A glycine, with no side chain to cover its backbone, lies among valines and an isoleucine on a strand of the target, a BFN domain-containing protein from Bacillota. The design paired with it is a helical minibinder of 82 residues. Binding has not been measured: all structures and outcomes here are computed predictions.

Target sequence: MVKMKVKVVGIDQNSMMPVVVITDAEEKGFIPILIGPAEAQAISIQMEGMKPPRPITHDLLKTMLDTLNTKVDRVVISDLKDETYFAKIYVKSRDGEMEVDARPSDAIALALRSDSPIYISEEVAAKALIANKPIDDDEMEAFRKFLEGLTPDDFERNLKG

Starting binder: MRLLRDVLLEMIREGELDAAAAFAISILKVSSPDGAAERIASALRELEKPDREEALRVFKRGYAERGPFHELIYFRFKRRVQ

Here is the predicted structure of the unmutated complex.
């Protein structure tokens, strides 16, 4: 498991979509995850220390767990399948540990409210975090399509800088 | 919420150039190559020339190490700042 922290919740200027970016303690690698507006707000509220006048959904979720005497032990971004990230929330109650499948956005929003650690699996770290990973088939296809959109003169100018 | 380009610029201004390069590379996953290049270029244009040249040197190393697709992205944003 690699321990992670939230670097930022931001807007991608090109798509105008909200993104949560998580990173390791040394900020050597970053994982951007596209998220919905409501989930982005929930994370941003917590990171900025804002206190809404009424609890939002993720505050209520935390309160429900507290009421059931259940603690969030940790959250793990456990898989990356078909460019979709999957997360698990590990909770501890009197009856032991349980895991709950979740979107990374919701898991992160809950972890921040409960001061619980956020991890990624070794598999996700290998796929997403390694700085010198080989170019994969999807990236090569995107590059090939990019080249098909250039004339020979455009390609030479781009490479010569 | 902040634009990712503004976060990148802040990281560069704080001297965290290796982290900034990794951050810039990561945003390719959520942006088109041209969108990523323009976002990086707009941040670099805010720097004084010596700082911009140093950031470009570090970024060239980081992108080139990842392969020809990433190196092409580097040249696209370099051209936008020159």
């Amino acid at each position: 498991m690699v321990k992670m922290k939230v670097k930022v919740v931001g807007i991608d200027q090109n798509s105008m979509m909200p993104v949560v970016v998580i990173t390791d303690a040394e900020e050597k690698g970053f994982i951007p995850i596209l998220i919905g507006p409501a989930e982005a707000q929930a994370i941003s509220i917590q990171m900025e220390g804002m206190k809404p006048p009424r609890p939002i959904t993720h505050d209520l979720l935390k309160t429900m767990l507290d009421t059931l005497n259940t603690k969030v032990d940790r959250v793990v971004i456990s898989d990356l399948k078909d460019e979709t990230y999957f997360a698990k929330i590990y909770v501890k109650s009197r009856d032991g540990e349980m895991e709950v499948d979740a979107r990374p956005s919701d898991a992160i929003a809950l972890a921040l409210r409960s001061d619980s650690p956020i991890y990624i699996s070794e598999e996700v770290a290998a796929k997403a975090l390694i700085a010198n990973k080989p170019i994969d088939d999807d990236e090569m296809e995107a590059f090939r399509k990019f080249l098909e959109g250039l004339t020979p003169d455009d390609f030479e100018r781009n490479l010569k800088g | 919420m902040r634009l990712l380009r503004d976060v990148l610029l802040e990281m560069i201004r704080e001297g965290e150039l290796d982290a900034a390069a990794a951050f810039a590379i990561s945003i390719l996953k959520v942006s088109s190559p041209d969108g990523a290049a323009e976002r990086i270029a707009s941040a670099l244009r805010e720097l004084e020339k010596p700082d911009r040249e140093e950031a470009l040197r570090v970024f060239k190393r980081g992108y080139a190490e990842r392969g020809p697709f990433h190196e092409l992205i580097y040249f696209r944003f370099k051209r936008r700042v020159q």

## L4Y+A22D

Problem: How does the starting design respond to L4Y+A22D, in its first and second helices?

Solution: The variant ranks worse and is dropped. The swaps add a phenol ring and a negative charge, but neither design can be placed reliably on the target, so contacts offer no explanation.

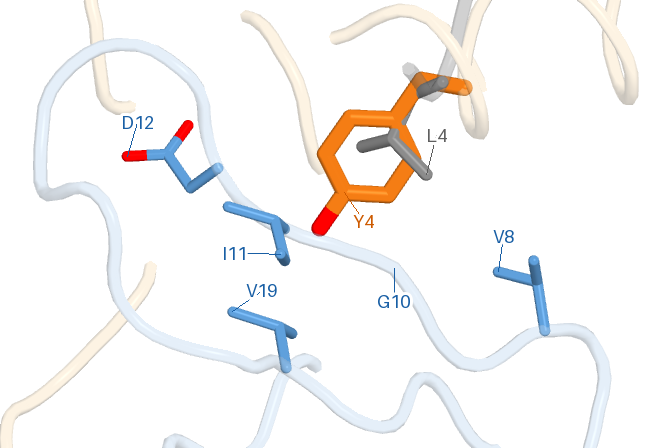
L4Y, with the old binder overlaid on the new pose, shows the old side chain in gray, the new in orange, and target G10, I11 and V19 in blue. The close-ups each come from a single predicted structure, whose polar contacts are dashed; some don't hold up in repeat predictions, and the text doesn't count them.

## F23D+F69N

Problem: What if F23D+F69N makes phenylalanines in helices 2 and 5 small and polar?

Solution: This is computed to be unfavorable, and the start remains the working design. Losing nonpolar surface may hurt packing, but the poses are too uncertain to show where.

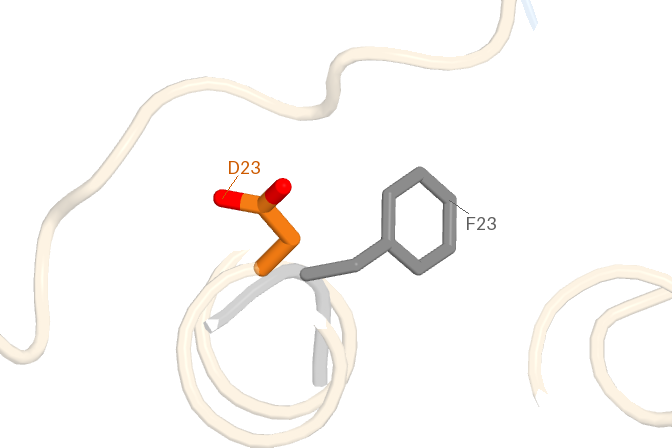
F23D is shown with the old binder overlaid and no target residue within drawing range.

## F69Y+H70A

Problem: What comes of F69Y+H70A, neighboring swaps in helix 5?

Solution: Predicted affinity is essentially unchanged, so neither is kept. Binder Y69 rests against target I135, while A70 makes no lasting contact. The start offers no dependable pose for comparison.

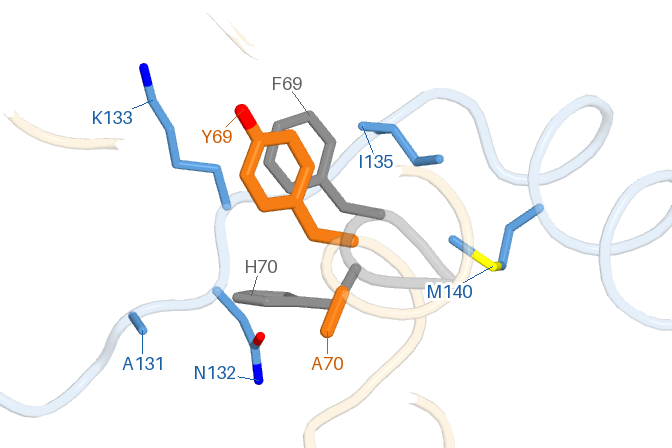
F69Y+H70A appears near target N132, I135 and M140, with the old binder overlaid.

## L4F+F75R

Problem: How does L4F+F75R fare, with a ring in helix 1 and a positive charge in helix 5?

Solution: It far outperforms the start in silico and becomes the working design. In a now well-defined pose, binder F4 lies against target G10, I11, D12 and V19, where the glycine plausibly leaves room for a bulky nonpolar group. Binder R75 meets the target's last residue, G161. Either swap could drive the gain.

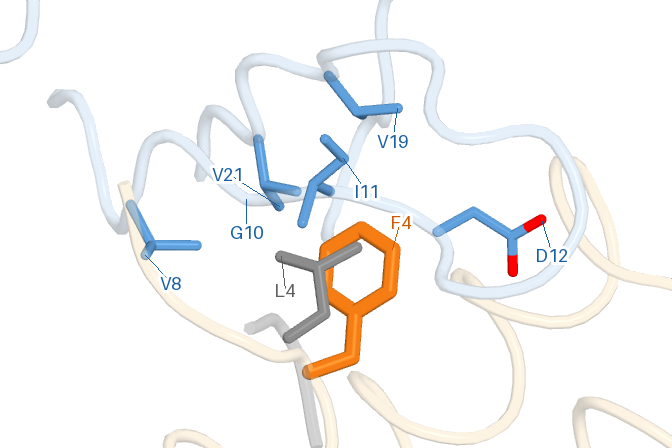
L4F is shown with target G10, I11, D12 and V19.

## F69S+L72I

Problem: What does F69S+L72I do in helix 5?

Solution: It is predicted to weaken binding and is set aside. Binder F69 and L72 both lean on target F143 and F146, with F69 also reaching A142. Neither replacement holds a contact. The binder shifts and brings I25 and L28 onto target F143, apparently without making up for the lost packing.

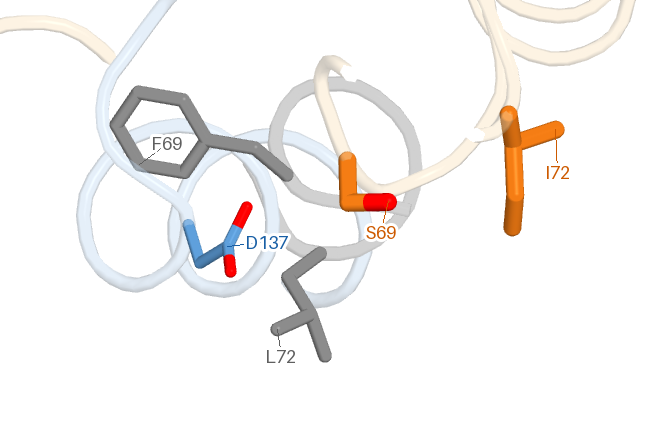
F69S+L72I is drawn with target D137 and the old binder overlaid.

## R66Q+R79H

Problem: What happens when R66Q+R79H replaces arginines in helices 4 and 5?

Solution: Predicted affinity decreases sharply, so both arginines stay. Binder R66 forms a salt bridge with target E139 and a hydrogen bond to the K133 backbone, whereas Q66 only grazes target N132. Binder R79 hydrogen-bonds to target N158 and the R157 backbone, and H79 keeps neither bond. The pose also moves, leaving the cause unresolved.

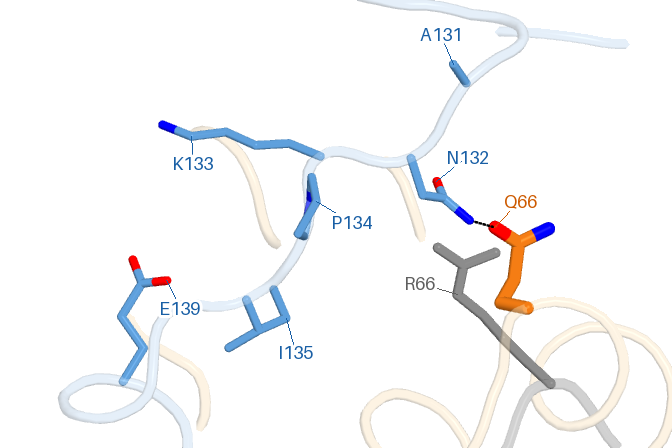
R66Q appears beside target N132, K133 and E139.

## K29Q+R39Q

Problem: How does K29Q+R39Q rank, with neutral amides replacing positive charges in helices 2 and 3?

Solution: It ranks better, and both swaps are carried forward. Binder K29 pairs with target D136 but sits near the like-charged K133. In a shifted pose, Q29 instead contacts target P32 and hydrogen-bonds to the A128 backbone. Binder R39 has a salt bridge to target D12 and hydrogen bonds to Q13 and N14, while Q39 simply hydrogen-bonds to D12. Relief of repulsion may contribute, though neither swap is tested alone.

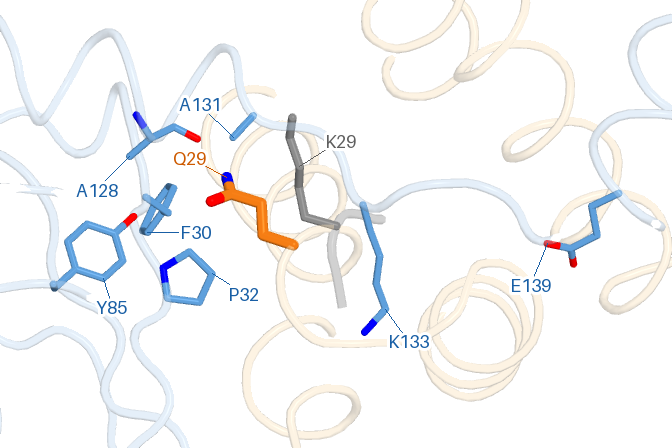
K29Q is shown among target P32, A128 and K133.

## A37V+F69Y

Problem: What is the effect of A37V+F69Y, in helices 3 and 5?

Solution: The pair is predicted to strengthen binding greatly and joins the working design. The binder's ring at 69 moves from target I135 to F143, a suitable aromatic partner. Binder position 37 has no persistent target contact before or after, but valine could act within the binder's fold, so tyrosine cannot take sole credit.

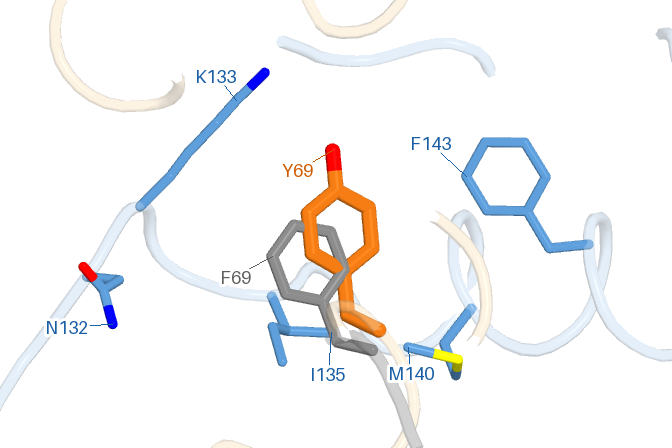
F69Y is drawn with target I135, M140 and F143.

## F4Y+G35Q

Problem: What follows when F4Y+G35Q adds a hydroxyl in helix 1 and a side chain in helix 3?

Solution: The variant is computed to be strongly unfavorable and is discarded. Binder Y4 keeps most of F4's partners but loses target V21. Binder Q35 presses on target N14, which G35 only skims, and the binder shifts, losing its hydrogen bond from S32 to that residue. A hydroxyl in a nonpolar patch or crowding at N14 could be responsible.

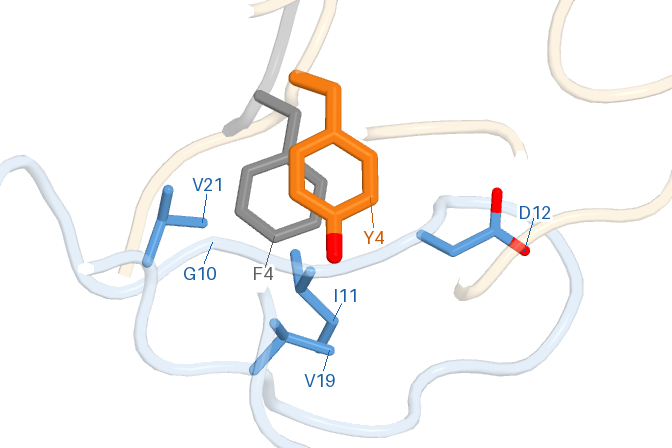
F4Y appears with target G10, V19 and V21.

## L3T+F23W

Problem: How does the binder take L3T+F23W, in its opening loop and helix 2?

Solution: It underperforms badly in silico, and the working design stands. Binder L3 lies against target Q13, and F23 against target V8, V21 and F30. The variant has no reliable pose. Tryptophan may be too large here, or threonine may pack less well than leucine.

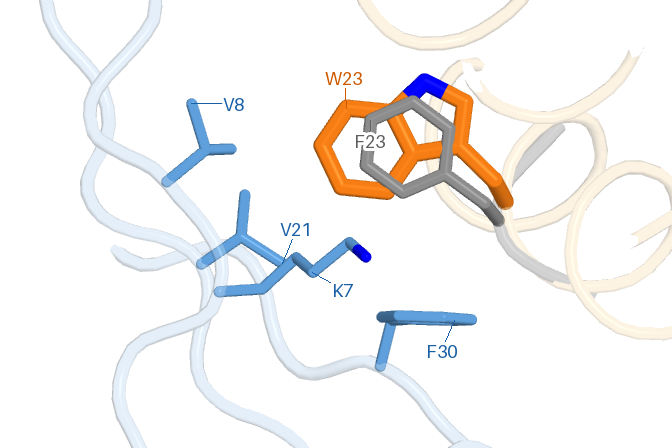
F23W is shown with target K7, V8, V21 and F30.

## G35E+Y69F

Problem: What about G35E+Y69F, adding an acid to helix 3 and removing a hydroxyl from helix 5?

Solution: This ranks far worse and is not adopted. Binder E35 contacts target N14 but brings its charge near D12, and binder S32 again loses its bond to N14. Binder F69 still meets target F143 and adds P134. That suggests trouble at position 35, although the missing hydroxyl may also matter.

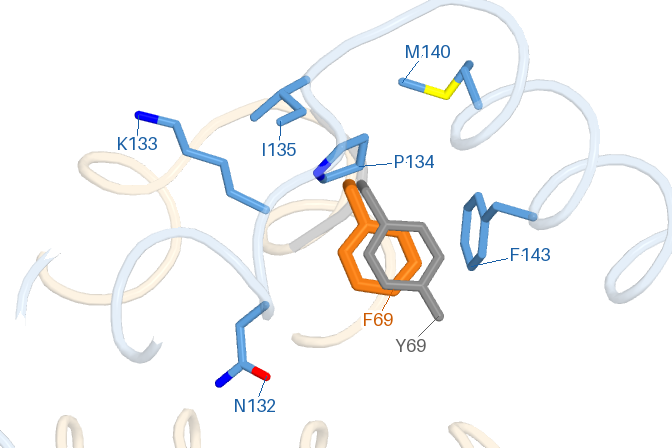
Y69F is drawn beside target P134, I135 and F143.

## E16R+R76M

Problem: Where does E16R+R76M lead, reversing a loop charge and removing one from helix 5?

Solution: Predicted affinity decreases, so the swaps are left behind. Binder E16 sits near the like-charged target E27, and R16 turns this into a salt bridge. Binder M76 reaches target L159, where R76 has no stable contact. Binder M1 loses target A40, but these mostly attractive changes do not readily explain the result.

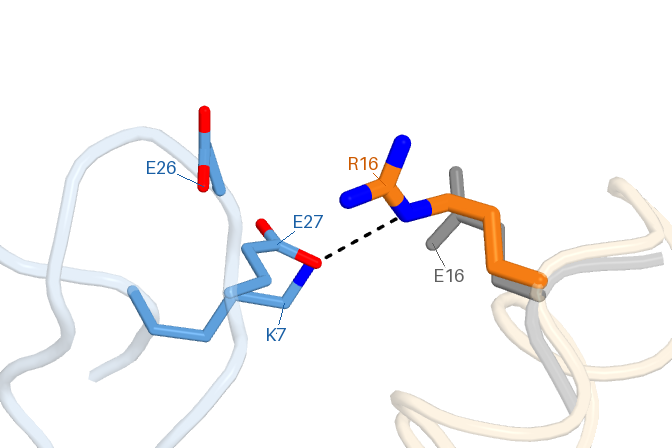
E16R appears with target K7, E26 and E27.

## L3I+F4L

Problem: What does L3I+F4L do where the opening loop enters helix 1?

Solution: It is computed to be roughly neutral, and the working design is unchanged. Binder I3 contacts target Q13 as L3 does. Binder L4 covers F4's patch except for target V21, and gains a backbone hydrogen bond with I11. In this setting, a ring at position 4 seems dispensable.

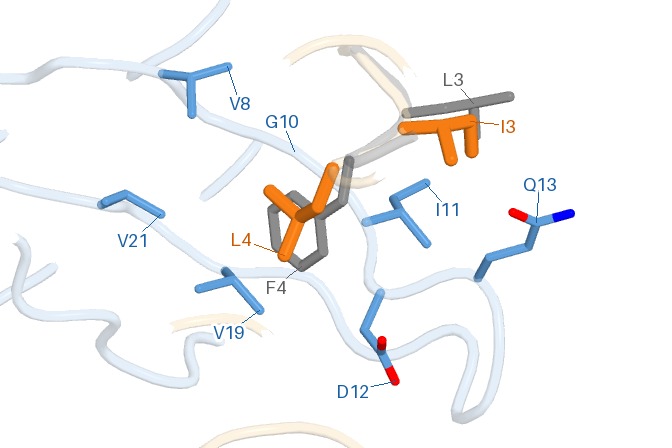
L3I+F4L is shown with target I11, Q13, V19 and V21.

## Q39A+R66L

Problem: How does Q39A+R66L perform, making positions in helices 3 and 4 nonpolar?

Solution: It is predicted to weaken binding substantially and is rejected. Binder A39 cannot form Q39's hydrogen bond to target D12. Binder R66 only brushes target L129, I130 and N132, and L66 only N132. The lost bond is a plausible cause, but the pose also shifts, parting binder M1 from target I11 and binder F4 from target V21.

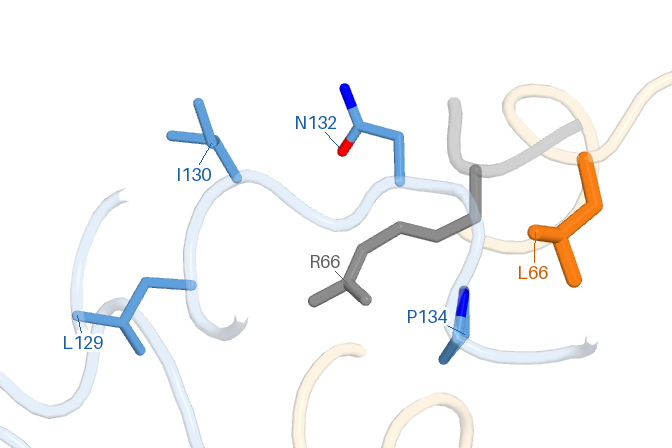
R66L is drawn near target L129, I130 and N132.

## M1T+S32H

Problem: What results from M1T+S32H, at the binder's tip and in the loop after helix 2?

Solution: The variant ranks far worse, and neither swap is retained. Binder M1 spans target V9, I11 and A40, while the shorter T1 reaches only V9. Binder H32 trades S32's hydrogen bond with target N14 for glancing contact. The binder moves, and its Q39 lets go of target D12. Lost packing and lost bonds may both contribute.

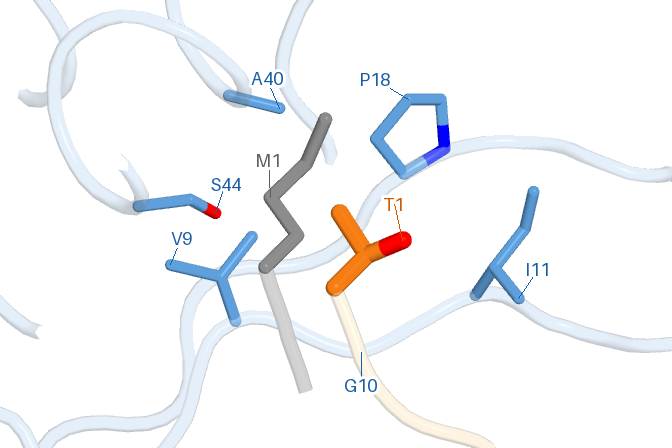
M1T appears with target V9, I11 and A40.

## What this target wants

The best design overall carries L4F+K29Q+A37V+R39Q+F69Y+F75R. It ranks far better than the start, and its interface is predicted with confidence.

Final binder: MRLFRDVLLEMIREGELDAAAAFAISILQVSSPDGAVEQIASALRELEKPDREEALRVFKRGYAERGPYHELIYRRFKRRVQ

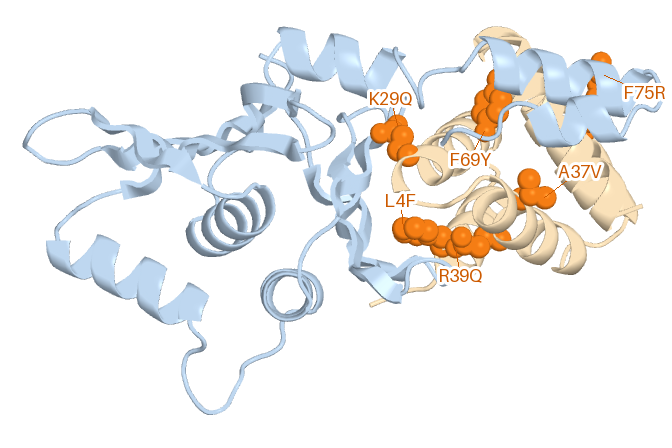
The whole complex shows the target in pale blue and the binder in pale orange, with side chains changed from the start as orange spheres.

The predictions favor nonpolar cover for the target's strands. That means a long side chain at binder position 1, phenylalanine or perhaps leucine at 4 over target G10 and V19, and phenylalanine at 23 against target V8, V21 and F30. Binder R2 adds backbone pairing with target V9 and I11, and binder V30 adds packing, though neither is varied.

Around target D12 and N14, the favored design uses neutral hydrogen bonders, binder S31, S32 and Q39, and keeps glycine at 35. It also offers Q29 to the target's A128 backbone and Y69 to target F143.

Since all swaps come in pairs, single-position lessons are tentative. The predictions argue against polar groups at binder position 4, an acid or a larger ring at 23, bulk at 32 or 35, and short side chains at 1, 39 or 69. They also favor keeping the binder's R66, and show that a new salt bridge need not raise predicted affinity.